Edits to a minibinder against a cupin type-2 domain-containing protein

The target is a cupin type-2 domain-containing protein.

Target sequence: MIEKINISEVKPKESSCGLLKELYNSENLSISHIVVLKEGEKHMHKKMEEVYYVENGEGGVVIGNKTLYIKKGDIIPIPKNTWHYLKKTGKESLEVLVITHPRYDPDDLIFENSKRKNY

Starting binder sequence: ALSYREMREGLDRLAEAAAAGTFTEEDFDLLVGIHGIHERLARRSGLEAFRELDRRSERLVEHRRSMSPAEQARLFRELRRALVEAFREHGAIF

Predicted starting complex, target first:
Amino acid sequence: MIEKINISEVKPKESSCGLLKELYNSENLSISHIVVLKEGEKHMHKKMEEVYYVENGEGGVVIGNKTLYIKKGDIIPIPKNTWHYLKKTGKESLEVLVITHPRYDPDDLIFENSKRKNY
Amino acid sequence: ALSYREMREGLDRLAEAAAAGTFTEEDFDLLVGIHGIHERLARRSGLEAFRELDRRSERLVEHRRSMSPAEQARLFRELRRALVEAFREHGAIF
């Protein structure tokens, strides 16, 4: 059965403080709504590709050493094996729909290691 | 590079090594790498769940040598649980 989902009816993840809503999840794709307060951590996916749709605000998508500036209405595809992160630059909330293919899997979040410190 | 899965499984191994008294320099390198990722997640996002990870992993980096094997193992397992909870609720924040 095909059912409409309105984002206003979706409960945020319990500890997200309203920053993350899961809107849709199937084996083939996921859609989430996120609010970016400052910036995300640089990361990569090996299995998932992502598409961002900017719902509100402005910011940047940092890819490697380049920043692609983004605003409401922009669509940004992020291929697999691409280091990236989002950042907010305006005063309004940066709100982004995140679409992944296949379904979102946190095990596919890959981070850079820190340099070792003398401890 | 470390994935979320590798951090999760790594913490299981660190708890086992601490409990057994077989914690190596390679284990410490892994702990330091995990802490660095937690520190960046906390600093960049500002989210309390990641600040908690940073605090817990930092405590182990700085003070584990003064703890009993059992205390170290318990704290590694607690950090592992906190990691899973943080990524359940916030892993898609980008």

All structures and binding effects described here are inferred by computation, not observed.

The first design combines L2M and G91L, both in binder loops. L2 touches target N113 and shares a backbone hydrogen bond with F111, while the G91 backbone bonds to target Y104. Introduced together, the edits give a predicted affinity that is conserved, and neither is kept. M2 retains the F111 bond but leaves N113, and L91 only grazes target Y104 and L109.

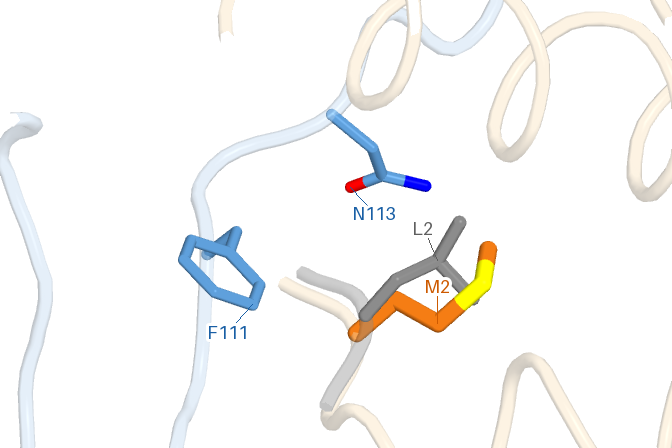
L2M beside target F111 and N113, with the old side chain gray, the new one orange and target residues blue. Dashes in these pictures mark polar contacts in a single prediction; the text goes by what most predictions agree on, which may be fewer bonds.

The next design pairs R5K in helix 1, where arginine rests against target D107, with V61A in helix 3, where valine meets target Y119. Against the starting binder, predicted binding is far stronger, and this becomes the best design so far. Both new residues keep their partners, while binder H35 gains a hydrogen bond to Y119 and binder S45 reaches target S16. A smaller residue at 61 may let Y119 settle closer, but neither edit can be credited alone.

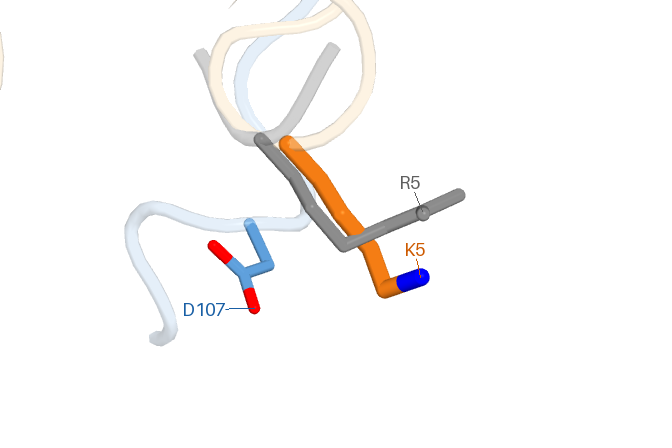
R5K beside target D107.

A92P alters the binder's C-terminal loop, where alanine now touches target Y104. The change helps predicted binding and is carried forward. P92 keeps Y104 and adds target L20 and E22, and the backbones of binder R88 and G91 bond to target K13. Proline probably offers more nonpolar surface while restraining the loop in a shape that fits.

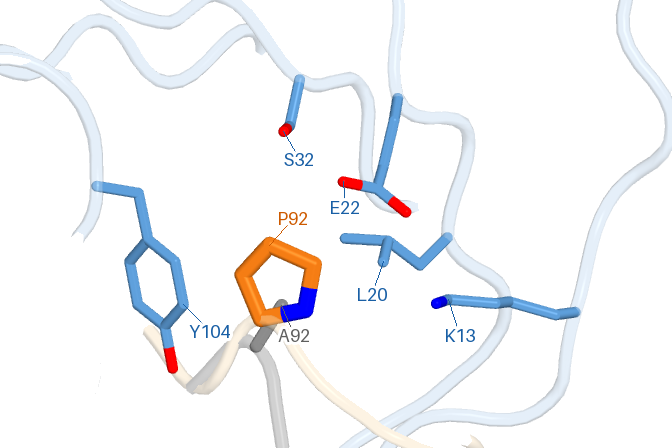
A92P among target K13, L20, E22, S32 and Y104.

L2N and K5T replace the leucine beside target F111 and N113 and the lysine against target D107. The model suggests that they leave affinity lower than before, so both are dropped. N2 adds a hydrogen bond to the F111 backbone, and T5 bonds to D107. These bonds may not repay the loss of a hydrophobic side chain and of a positive charge near an aspartate.

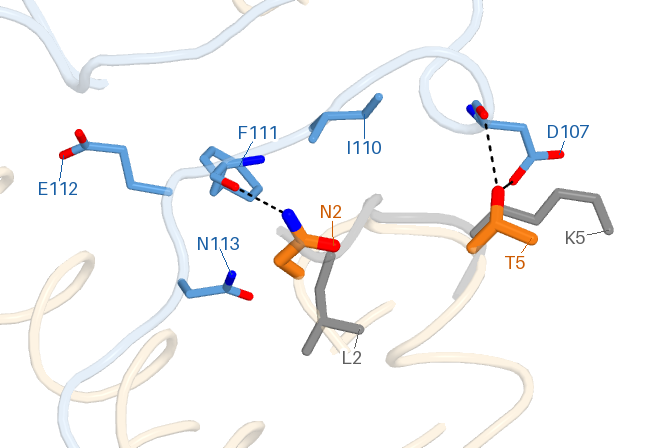
L2N and K5T with target D107, I110, F111, E112 and N113.

Another design joins K5N, again opposite target D107, to R44Q in helix 2. R44 forms a salt bridge with target E39 and bonds to the G40 backbone. Introduced into the binder, the pair gives a computed affinity that is compromised, and it is discarded. N5 still touches D107 and Q44 lies along target E39 to E41, but the salt bridge is gone. Both edits remove positive charge facing acidic residues, a likely cost.

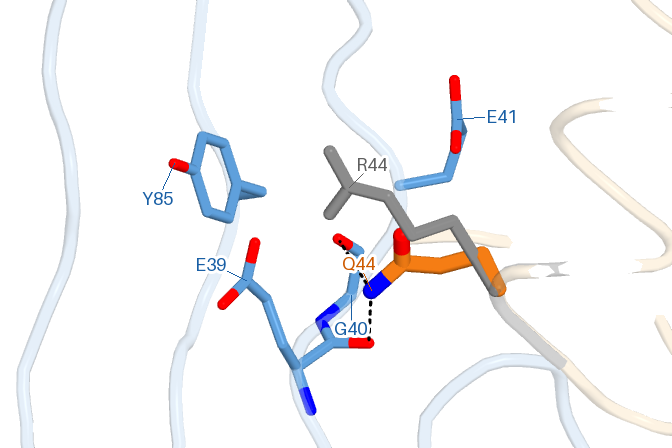
R44Q with target E39, G40, E41 and Y85.

G91D replaces the glycine whose backbone bonds to target K13. Compared with the best design so far, predicted binding is weaker, and glycine stays. D91 bonds to target E14, S16 and Y104, but the K13 bonds disappear and binder P92 leaves target L20. Since leucine was tolerated here before P92 arrived, the trouble may be the charge or a displaced proline rather than size alone.

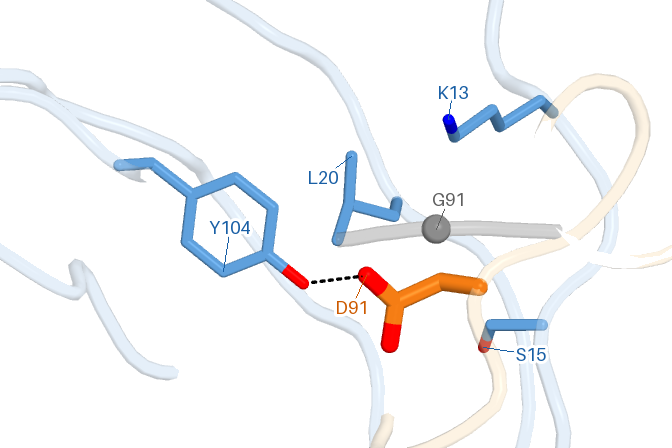
G91D with target K13, S15, L20 and Y104.

F94I changes the binder's last residue, which nestles among target L20, S32, I34, E50, V98, T100 and Y104, mostly strand residues. The change is neutral for predicted binding and is not adopted. I94 touches only L20 and V98, while the binder's P92 backbone gains a bond to target S15. A smaller hydrophobic side chain apparently can serve here.

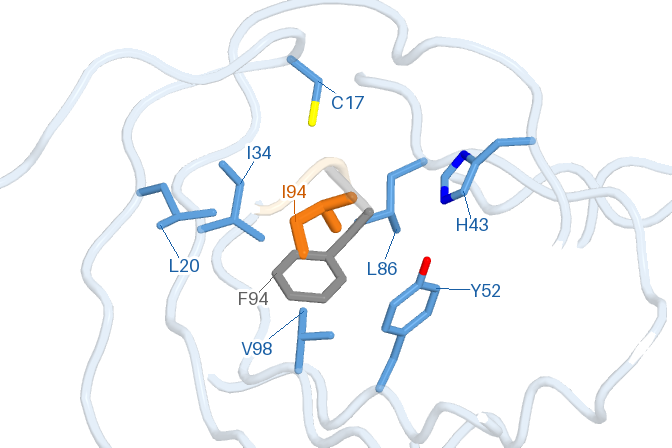
F94I with target C17, L20, I34, H43, Y52, L86 and V98.

R8H and L41I alter a helix 1 arginine that forms a salt bridge with target D107 and a helix 2 leucine touching target E41. The model suggests that affinity stays where it was, and neither edit is retained. H8 hydrogen-bonds to D107, and I41 keeps E41 while reaching target F111. Either the salt bridge is replaceable or the added nonpolar contact offsets its loss.

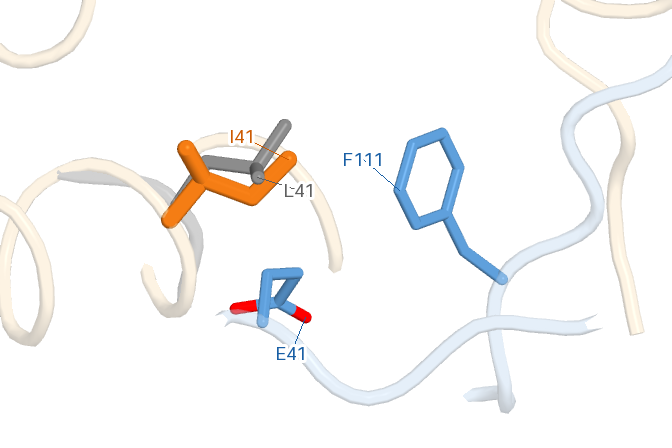
L41I beside target E41 and F111.

E89I falls in helix 4, where the glutamate only brushes target K13 and E14. Introduced into the binder, it gives a predicted affinity that is unchanged, and it is set aside. Isoleucine is just as peripheral, which probably explains why trading charge for a hydrophobic group matters so little.

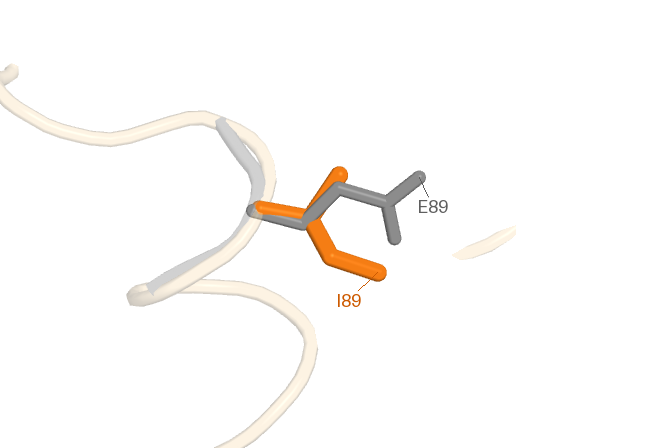
E89I, with no target residue near enough to be drawn.

S3Y and E62I replace a loop serine against target I110 and a helix 3 glutamate against target Y119. Relative to the best design so far, computed binding is far weaker, and both are rejected. Y3 extends to target K46 and D108 as well as I110, and I62 still meets Y119. The contacts do not explain so large a drop or show which edit causes it.

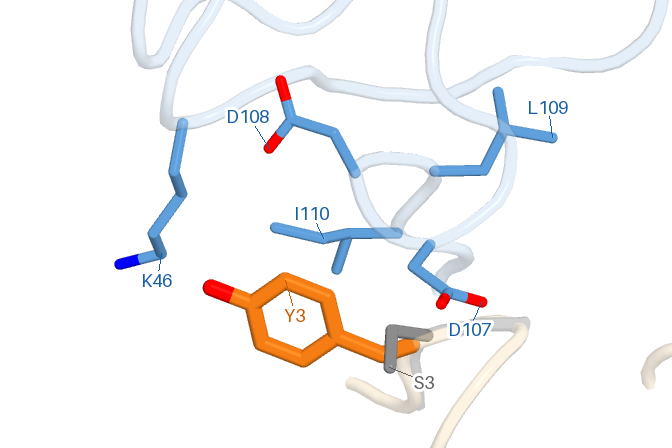
S3Y with target K46, D107, D108, L109 and I110.

R44K comes with I93F. Binder R44 pairs with target E39, while I93, in the terminal loop, touches target L109 and bonds through its backbone to Y104. The combined change is neutral for modelled binding and is not kept. K44 forms salt bridges with target E39 and E41, and F93 adds target S16 and F111. Set beside the glutamine variant, this suggests that charge matters more at 44 than arginine itself.

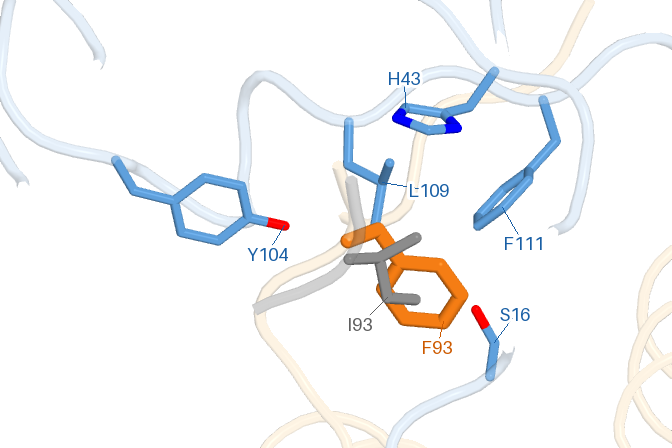
I93F with target S16, H43, Y104, L109 and F111.

I93P edits the same isoleucine, next to target L109 and Y104. The model leaves affinity about level, so isoleucine remains. P93 touches target H43, L109 and F111, and its backbone bonds to S16 and E41 instead of Y104, while binder P92 loses target E22. The loop seems able to exchange one set of contacts for another.

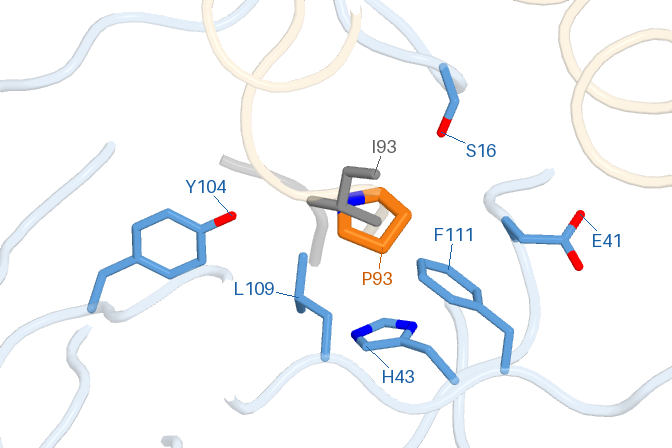
I93P with target S16, E41, H43, Y104, L109 and F111.

R40K and P92A follow. In helix 2, R40 forms a salt bridge with target E41 and bonds to S114 and the E112 backbone, while P92 lies against target L20, E22 and Y104. Introduced together, the edits give a predicted affinity that is reduced, and they are dropped. K40 loses the S114 bond, and A92 retains only Y104. Undoing the proline could account for the decline, so the lysine's effect is uncertain.

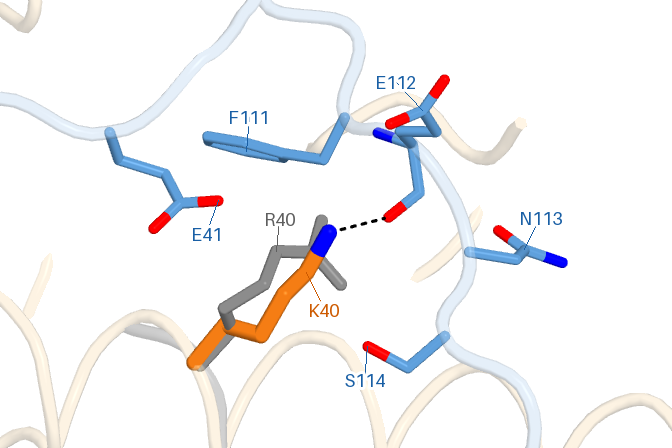
R40K with target E41, F111, E112, N113 and S114.

A1I and F94L alter the two ends of the binder, where A1 touches target W83 and F94 occupies the pocket around target L20 and V98. Against the best design so far, predicted binding is far weaker, and neither is kept. I1 adds target I110, but L94 leaves the pocket and touches only target F111. Because the tolerated isoleucine held on to L20 and V98, vacating the pocket is a plausible cause, though A1I may contribute.

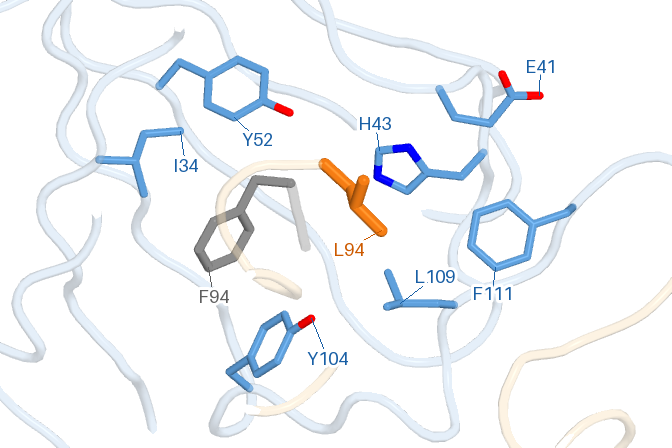
F94L with target I34, E41, H43, Y52, Y104, L109 and F111.

L2E and L41I replace the leucine beside target F111 and N113 and the leucine against target E41. The change hurts predicted binding and is discarded. The binder's E2 keeps the F111 backbone bond but loses N113, and I41 again reaches F111. L41I appeared earlier in a neutral pair, so the glutamate is the likelier cause.

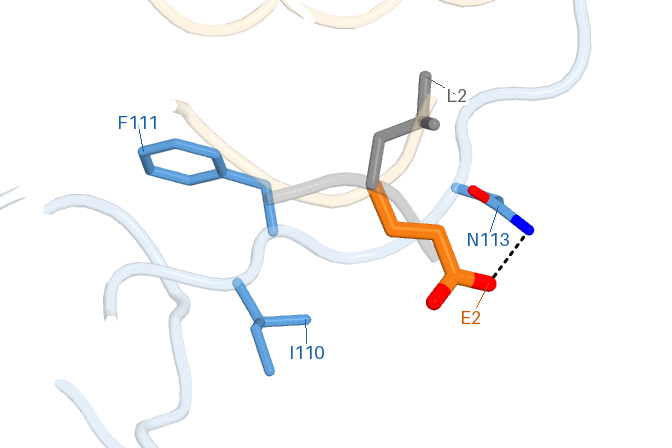
L2E with target I110, F111 and N113.

L2A changes that same neighbor of target F111 and N113 by itself. The model suggests that it leaves affinity lower than before, and leucine stays. A2 keeps the backbone bond but loses N113, and binder R40 loses its bond to target E112. Methionine was tolerated without touching N113, so a sizeable hydrophobic side chain probably matters more than that particular contact.

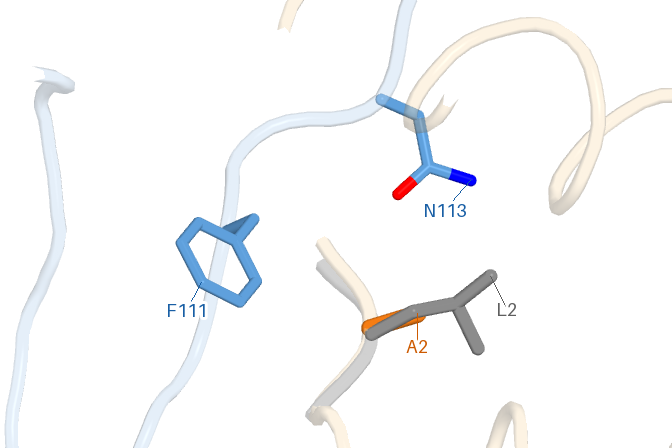
L2A beside target F111 and N113.

The best design overall carries R5K, V61A and A92P. It has a confidently modelled interface and is predicted to bind far better than the starting binder.

Final binder sequence: ALSYKEMREGLDRLAEAAAAGTFTEEDFDLLVGIHGIHERLARRSGLEAFRELDRRSERLAEHRRSMSPAEQARLFRELRRALVEAFREHGPIF

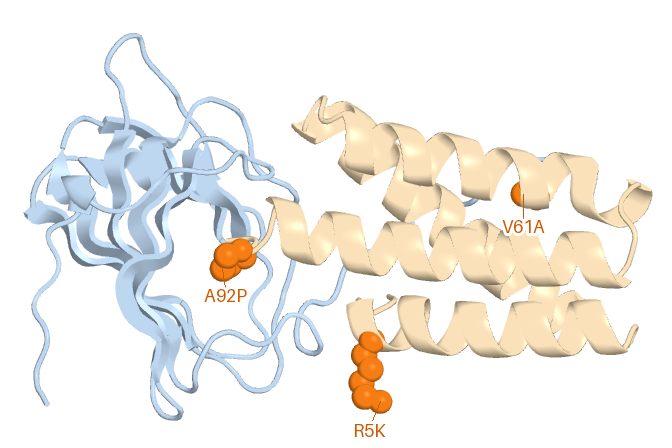
The final complex, with the target pale blue, the binder pale orange and side chains that differ from the start as orange spheres.

The predictions favor a binder that follows the target's loop from D107 to F111, with backbone bonds from binder positions 2 and 4 and nonpolar contact from M7, I37 and F87. Position 2 fares best with leucine or methionine. Positive side chains at 5, 40 and 44 suit target D107, E41 and E39, respectively. Target Y119 is met by binder F28, V32, H35 and E62, along with a small residue at 61, whose benefit is inseparable from that of K5. At the C-terminus, the predictions favor proline at 92 and a hydrophobic residue at 94 that reaches target L20 and V98, while 89 and 93 tolerate the changes tried. They argue against small or polar residues at 2, aspartate at 91, removing the charges at 5 and 44 together, and the pairs S3Y with E62I and A1I with F94L.